Designing an antibody Fv against a Paenibacillus spore coat protein

The surface this antibody covers on the Paenibacillus spore coat protein is a patch of helix and adjoining loops, with aromatic side chains at one end and charged ones at the other. All structures and outcomes here are computed predictions, and none has been tested experimentally.

The target sequence is MSDANQNSNEQSDFTKSNEDATQPVHLTQGEINALQKAILFLKFECEETESLLYSGSPLLNSVLEKVRDVSAFGEYAKELHSRPNEHAERFMRTKLERSYAEEIAPRERTEDQKIDILTSCMYPYPVK

The starting Fv is VH: QVQLTESGPGLVAPSQSLSITCTVSGFSFTKSMMHWVRQPPGKGLEWLVVIDKNGYAAYNSALKSRLSISKDNSKSQVFLKMNSLQTDDTAMYYCARLGSKDYWGQGTTLTVSS VL: DIELTQSPATLSVTPGDSVSLSCRASQSINDFLHWYQQKSHESPRLLIKYASTLESGIPSRFSGSGSGTDFTLSINSVETEDFGMYFCQQSLNVLATFGGGTKLEIK

Modelled complex:
């Protein structure tokens, strides 16, 4: 009996539980830091507009929130994130403007829709 | 209603070790970062160390080899230990919660003298 | 390490004067700069947080300004209760560095 049957069951359970249930994982502080740095790099250091697929992800924003709660000095990080970050906001606004200009079939967006997109991309920082 | 109370030995001989306790009430101790700050007589404030809710610590680099911090959540207490005391360690020692809700103890005096 | 340099070391004034105290950071700390007052035989008391936000219960004659590396605490019309030490403190990192302090004393 191969592992194919077990892998199929695991993929089915993973897909079903990915929306409604949590799965416990054990991460070191180093792994938590690496994950945070990777996501923040995609948001605020990566200039490629393709990174916006991840920058506005509610799921990745949820990951950032959860790992911060258990991080070394996570409460201190919450304090830092509560303040506007002008450099990060300028970077994100520029990246979003480039992305909108690159659209083959430009969409009309209300100002509220643009603000919502920016807000999701800017997490963990507030939008000024 | 918030109260931070430092308790220590008062007088210690040079080369000995210090242990100071801060007892906290009136806020969620288990979720708070706690700081130690000292002030030599007639001088300014010198930050020493912080401990987060999970027990991770960061230290003043000049004093790191002589300092340690720990906490006991069940007693709402944070502890400062300092080794190899010298006369210039004579100071008022404060525990504090810094940040959005800023609280300081009244301090406890340590005198290092032979 | 982030260093905070306060000036002047001592400021002698008459009640009713308006004064400014300076704090300079060795690198940009954005607005993560806080001001404390310490009267004789008392613990420090927070006056201003995030460079310019007045702490609850602090008189409006106190104000703060600046960002980046240069910060100012202003006292409009000094009162006799304002004499004492003033410290700036940074919170850009967990190493809560304090400045050397400015003594505000009666002329």
């Amino acid at each position: 009996m191969s592992d194919a049957n077990q892998n199929s069951n695991e993929q089915s359970d993973f897909t079903k539980s990915n929306e409604d249930a949590t799965q416990p994982v054990h991460l070191t502080q180093g792994e938590i830091n690496a994950l945070q740095k990777a996501i923040l790099f995609l948001k605020f250091e990566c200039e490629e507009t393709e990174s916006l697929l991840y920058s506005g992800s509610p799921l990745l924003n949820s990951v950032l929130e959860k790992v911060r709660d258990v991080s070394a000095f996570g409460e201190y990080a919450k304090e830092l994130h509560s303040r506007p970050n002008e450099h990060a906001e300028r970077f994100m606004r520029t990246k979003l403007e480039r992305s909108y200009a690159e659209e083959i079939a430009p969409r009309e967006r209300t100002e509220d829709q643009k603000i919502d997109i920016l807000t999701s991309c800017m997490y963990p920082y507030p939008v000024k | 209603q918030v109260q931070l109370t430092e308790s220590g030995p008062g007088l210690v001989a040079p080369s000995q070790s210090l242990s100071i306790t801060c007892t906290v009430s009136g806020f969620s101790f288990t979720k708070s970062m706690m700081h130690w700050v000292r002030q030599p007589p007639g001088k300014g404030l010198e930050w020493l160390v912080v401990i987060d809710k999970n027990g991770y610590a960061a230290y003043n680099s000049a004093l790191k080899s002589r300092l340690s911090i720990s906490k006991d959540n069940s007693k709402s207490q944070v502890f400062l230990k300092m080794n190899s005391l010298q006369t210039d360690d004579t100071a008022m020692y404060y525990c504090a919660r810094l940040g959005s809700k800023d609280y300081w103890g009244q301090g406890t005096t340590l005198t290092v003298s032979s | 390490d982030i260093e905070l340099t306060q000036s002047p070391a001592t400021l002698s004034v008459t009640p009713g004067d308006s004064v400014s105290l300076s704090c300079r950071a060795s690198q940009s700390i954005n607005d993560f700069l806080h001001w404390y007052q310490q009267k004789s035989h008392e613990s420090p008391r927070l006056l201003i947080k995030y460079a310019s936000t007045l702490e609850s219960g602090i008189p409006s004659r106190f104000s703060g300004s600046g960002s980046g590396t240069d910060f100012t605490l202003s006292i409009n019309s000094v009162e006799t209760e304002d004499f004492g030490m003033y410290f700036c403190q940074q919170s850009l990192n967990v190493l809560a560095t304090f400045g050397g302090g400015t003594k505000l004393e009666i002329k």

Numbering runs sequentially along each chain. Antibody residues are labelled heavy-chain or light-chain, and all others belong to the target.

At the start, heavy-chain M33, V50, D52 and A58 gather around F73, with light-chain V94 touching both F73 and Y76. The backbone of light-chain residues 91 to 93 in CDR-L3 hydrogen-bonds to Y76. Farther along, light-chain D31, F32 and Y50 meet the stretch bearing E79, L80 and R83. Each variant is built on the running best and compared with it.

Light-chain N93->M / V94->H is predicted to be deleterious. Before these CDR-L3 mutations, the first residue bonds to Y76 through its backbone and the second lies against F73 and Y76. The variant has no reliable docking, so its contacts cannot be read. A larger, more polar histidine may fit poorly beside the two rings, though methionine could also be responsible. The starting design remains the running best.

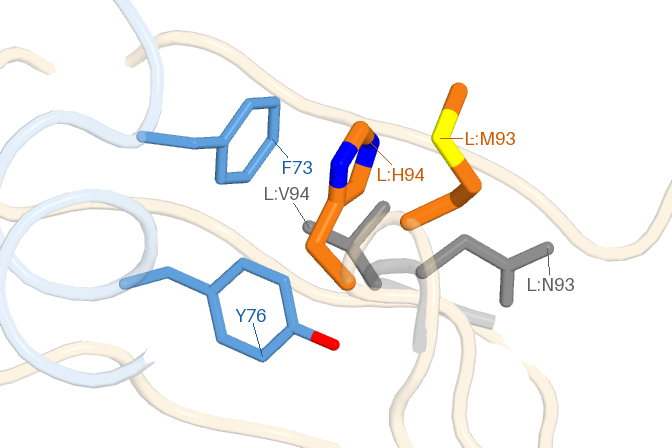
Light-chain V94->H and N93->M are shown with target F73 and Y76, with old side chains in gray, new ones in orange and target residues in blue. The close-ups each come from a single predicted structure, whose polar contacts are dashed; the text counts only contacts that most of the models share.

With heavy-chain N54->Q / light-chain T53->E, the modelled interaction gets stronger. The CDR-H2 asparagine only grazes V70 and S71, whereas the longer glutamine hydrogen-bonds to their backbone and rests against V70. In CDR-L2, glutamate replaces a threonine that has no lasting contact and forms a salt bridge with R83. Heavy-chain Y56 also gains contact with F73. Both mutations plausibly work by reaching polar partners at the rim, and both are carried forward.

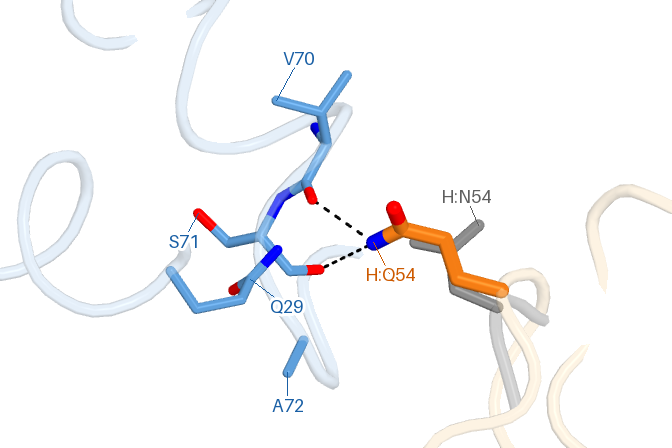
Heavy-chain N54->Q is shown with target Q29, V70, S71 and A72.

Heavy-chain G99->R / light-chain N93->Q is computed to be favorable. The CDR-H3 glycine has no steady partner, while arginine pairs with the carboxylate of E79. Glutamine keeps the CDR-L3 backbone bond to Y76. The new salt bridge is the more visible explanation, although the mutations are not tested separately. The running best takes both.

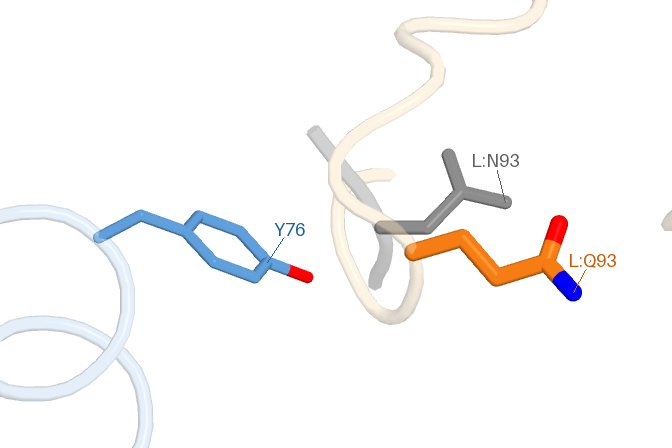
Light-chain N93->Q is shown with target Y76.

Heavy-chain D52->Y / light-chain V94->F is expected to hurt badly. The CDR-H2 aspartate touches F73 and hydrogen-bonds to its backbone, and the valine fits against F73 and Y76. With two bulky rings in their place, the model cannot position the antibody with confidence. Crowding around F73 is a reasonable guess, and would also fit the earlier histidine at light-chain 94. The pair is dropped.

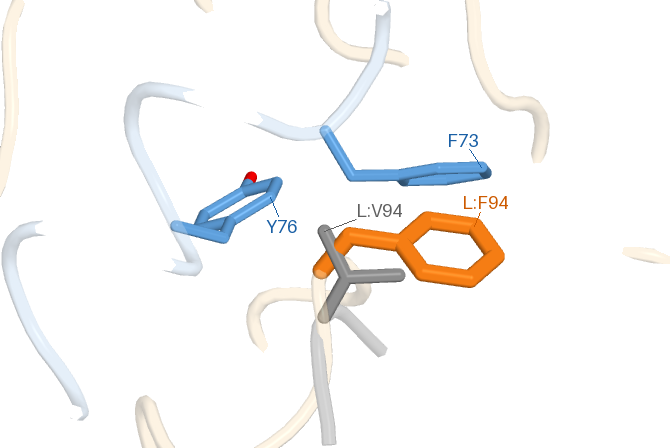
Light-chain V94->F is shown with target F73 and Y76.

For heavy-chain V50->D / Y56->F with light-chain Y50->N, the modelled interaction gets much weaker, and no dependable complex emerges. In the running best, heavy-chain V50 touches F73, heavy-chain Y56 covers Q29 and A72, and light-chain Y50 lies along E79 and R83 while hydrogen-bonding to E79. A charge beside F73 could be costly, as could losing the light-chain ring. None of the three is kept.

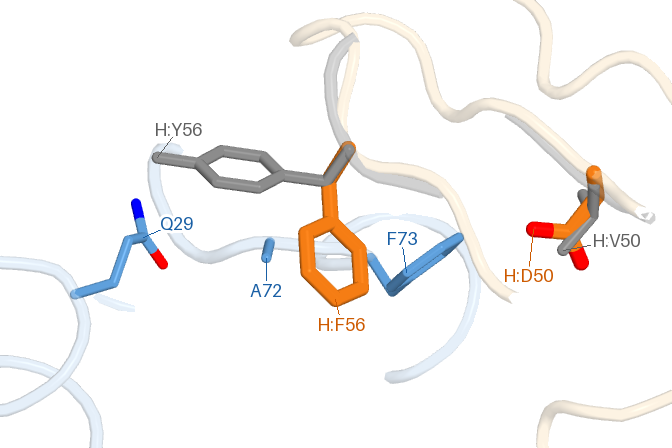
Heavy-chain Y56->F and V50->D are shown with target Q29, A72 and F73, with the variant laid onto the earlier design's pose.

Heavy-chain R99->M with light-chain D31->E / L92->F is predicted to be neutral. Methionine trades the salt bridge to E79 for simple packing against it. Glutamate preserves the CDR-L1 salt bridge to R83, and phenylalanine preserves the backbone bond to Y76. Either the charge pair with E79 is dispensable or the other changes offset its loss. The running best is unchanged.

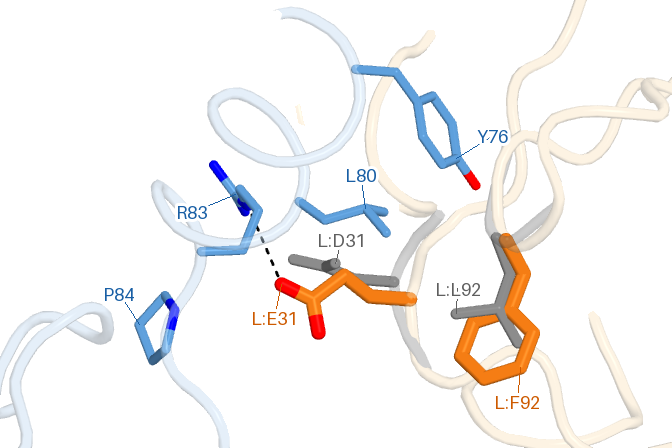
Light-chain L92->F and D31->E are shown with target Y76, L80, R83 and P84.

Light-chain F32->H / Y50->F / L92->G is expected to help. Histidine sits against L80 and R83 as phenylalanine did. The new phenylalanine in CDR-L2 still lies along E79 and R83, without the tyrosine's hydrogen bond. Glycine keeps the backbone bond to Y76, while light-chain V94 loses a similar bond it had picked up. These contacts do not explain the gain, but they suggest that neither the hydroxyl nor the leucine side chain is needed. All three enter the running best.

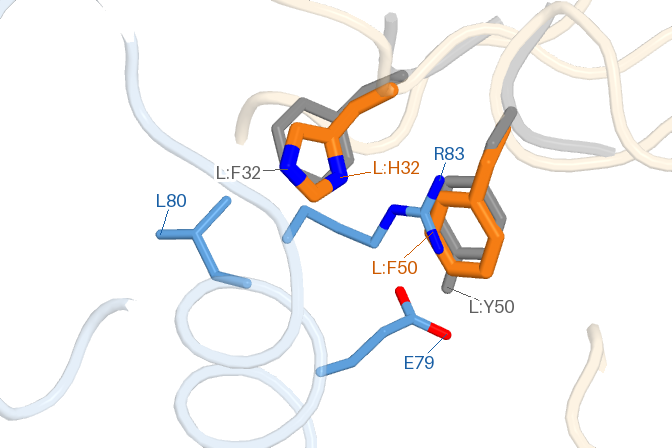
Light-chain F32->H and Y50->F are shown with target E79, L80 and R83.

Heavy-chain M33->L with light-chain H32->Y / G92->L is computed to be strongly unfavorable. In CDR-H1, leucine retains F73 and Y76 but loses methionine's contact with E75. Tyrosine stays on L80 and bonds to its backbone, but gives up R83, and light-chain F50 loses E79. The restored light-chain L92 still bonds to Y76, and new contacts with Y76 from heavy-chain R99 and light-chain V94 do not rescue the variant. Since earlier running bests carry that leucine, the other two mutations are likelier causes. The variant is set aside.

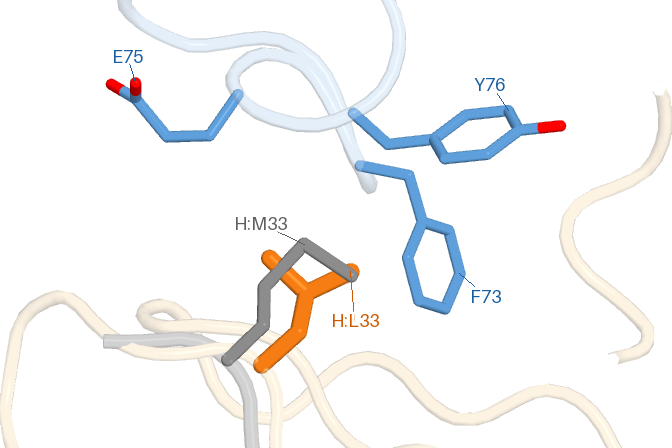
Heavy-chain M33->L is shown with target F73, E75 and Y76.

Heavy-chain T30->S / K53->N with light-chain D31->L is predicted to be beneficial. Neither threonine nor serine engages the target steadily. The lysine's salt bridge to E75 and the aspartate's to R83 both disappear, leaving asparagine just brushing E75 and leucine just brushing R83 and P84. Meanwhile, light-chain N30 and H32 gain hydrogen bonds to the backbone of P84 and L80, respectively. CDR-L1 may settle better this way, and exposed salt bridges often contribute little because water competes for them. This becomes the running best.

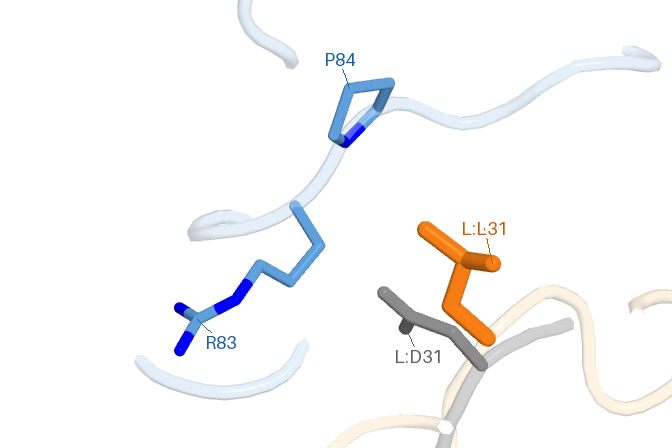
Light-chain D31->L is shown with target R83 and P84.

The modelled interaction gets far weaker with heavy-chain Y56->D / light-chain N30->R. The mutations remove a ring spanning Q29, A72 and F73 and the asparagine bonded to the P84 backbone, and the docking becomes uncertain. Aspartate offers little nonpolar surface, and arginine may be repelled by nearby R83. Neither is retained.

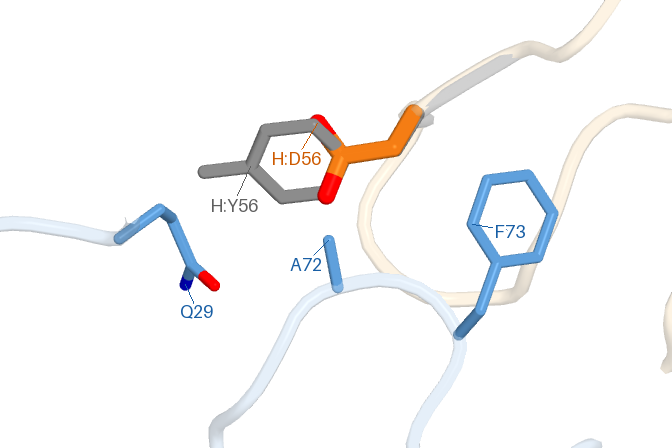
Heavy-chain Y56->D is shown with target Q29, A72 and F73, with the variant laid onto the earlier design's pose.

Heavy-chain V50->M / Y56->F is computed to make little difference. Methionine touches F73 as valine does, phenylalanine covers the same residues as tyrosine, and light-chain V94 regains its backbone bond to Y76. The hydroxyl therefore looks optional, which points to heavy-chain V50->D or light-chain Y50->N as the source of the earlier loss involving this phenylalanine. The running best stands.

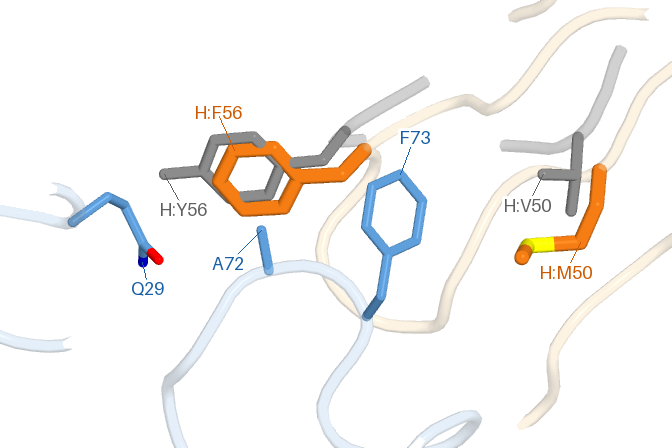
Heavy-chain Y56->F and V50->M are shown with target Q29, A72 and F73.

Heavy-chain V50->T / light-chain L31->N is predicted to be strongly deleterious. Threonine still touches F73, and asparagine grazes R83 but no longer P84. Heavy-chain Y56 gains a hydrogen bond to Q29 but leaves F73, heavy-chain M33 loses E75, and light-chain H32 loses its bond to L80. Because light-chain 31 has already tolerated polar residues, the likelier problem is a hydroxyl beside F73, though this is not isolated. Both mutations are discarded.

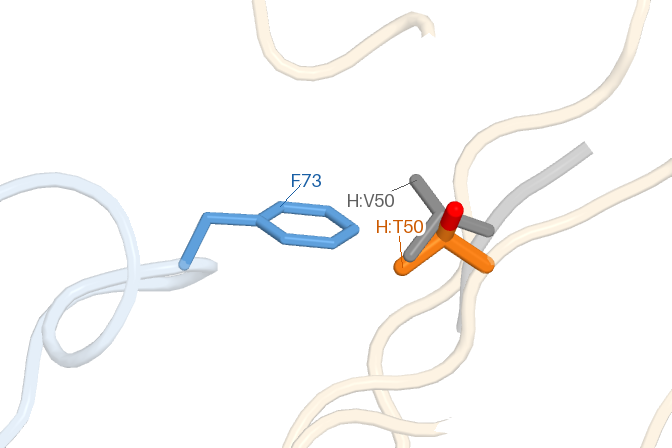
Heavy-chain V50->T is shown with target F73.

Heavy-chain Y56->R with light-chain N30->D / E53->L is expected to hurt severely, and gives no trustworthy placement. It replaces the ring over Q29, A72 and F73, the amide bonded to P84, and the acid paired with R83. Aspartate normally cannot donate a hydrogen bond to a backbone carbonyl, and leucine cannot form a salt bridge, so any of the three could contribute. The running best is kept.

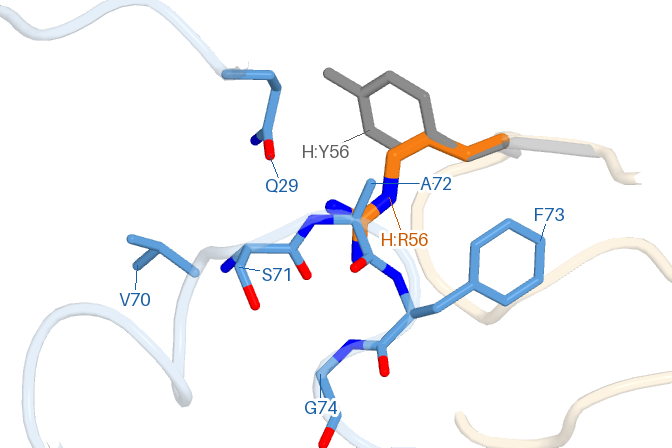
Heavy-chain Y56->R is shown with target Q29 and the V70 to G74 stretch, with the variant laid onto the earlier design's pose.

Heavy-chain Q54->D / light-chain Q93->F is computed to be highly unfavorable. The glutamines bond to the V70 and S71 backbone and, through the main chain, to Y76, but the variant has no credible docking. Aspartate is shorter and lacks the amide donor, while phenylalanine may disturb CDR-L3, as methionine may have done. Neither goes forward.

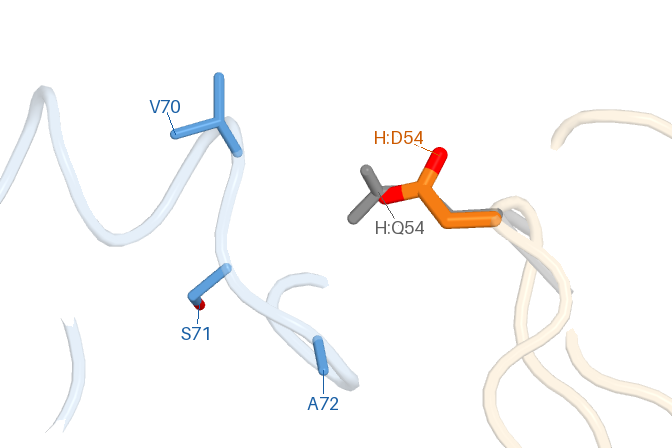
Heavy-chain Q54->D is shown with target V70, S71 and A72, with the variant laid onto the earlier design's pose.

With heavy-chain Y56->T / R99->Y, the modelled interaction gets weaker. Threonine keeps A72 and F73 but falls short of Q29. The new tyrosine only skims Y76 and E79, where arginine made a salt bridge to E79. Heavy-chain S100 gains a hydrogen bond to E79, while light-chain F50 loses contact with it. Thinner coverage at both sites probably accounts for the decline, and the pair is not adopted.

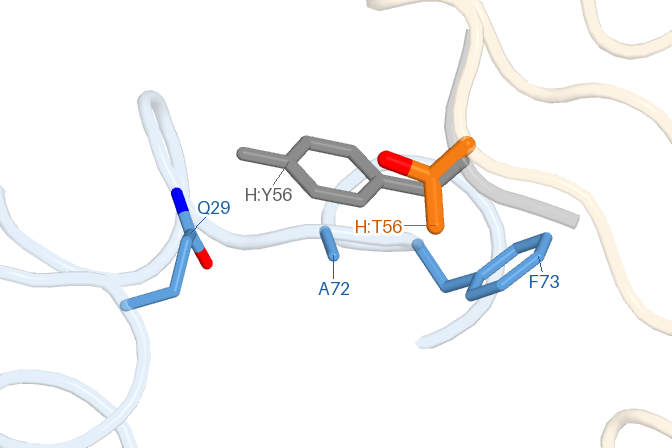
Heavy-chain Y56->T is shown with target Q29, A72 and F73.

The best design overall carries heavy-chain T30->S / K53->N / N54->Q / G99->R and light-chain D31->L / F32->H / Y50->F / T53->E / L92->G / N93->Q. Its predicted interaction is far stronger than the starting design's, and its interface is modelled with confidence.

Its sequence is VH: QVQLTESGPGLVAPSQSLSITCTVSGFSFSKSMMHWVRQPPGKGLEWLVVIDNQGYAAYNSALKSRLSISKDNSKSQVFLKMNSLQTDDTAMYYCARLRSKDYWGQGTTLTVSS VL: DIELTQSPATLSVTPGDSVSLSCRASQSINLHLHWYQQKSHESPRLLIKFASELESGIPSRFSGSGSGTDFTLSINSVETEDFGMYFCQQSGQVLATFGGGTKLEIK

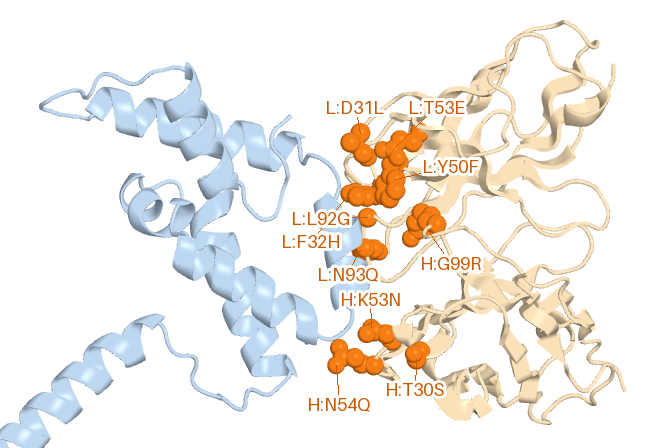
The whole final complex is shown with the target in pale blue, the antibody in pale orange and side chains that differ from the start as orange spheres.

Every variant combines mutations, so preferences at single positions are inferences. Around F73 and Y76, the predictions favor close, mostly nonpolar packing: methionine at heavy-chain 33, valine or methionine at heavy-chain 50, tyrosine or phenylalanine at heavy-chain 56, and valine at light-chain 94. Heavy-chain D52 supplies a bond to the F73 backbone. CDR-L3 holds Y76 through its own backbone, with glycine sufficient at light-chain 92 and an amide preferred at light-chain 93.

At the rim, the predictions favor heavy-chain Q54 and light-chain N30 and H32 for bonding to exposed target backbone, and a ring at light-chain 50 along E79 and R83. Light-chain E53 complements R83, and heavy-chain R99 complements E79, although methionine there appears tolerable. Salt bridges from heavy-chain 53 and light-chain 31 appear expendable. The predictions argue against polar residues at heavy-chain 50, losing the ring at heavy-chain 56, larger rings at heavy-chain 52 or light-chain 94, and charges in place of the amides at heavy-chain 54 and light-chain 30.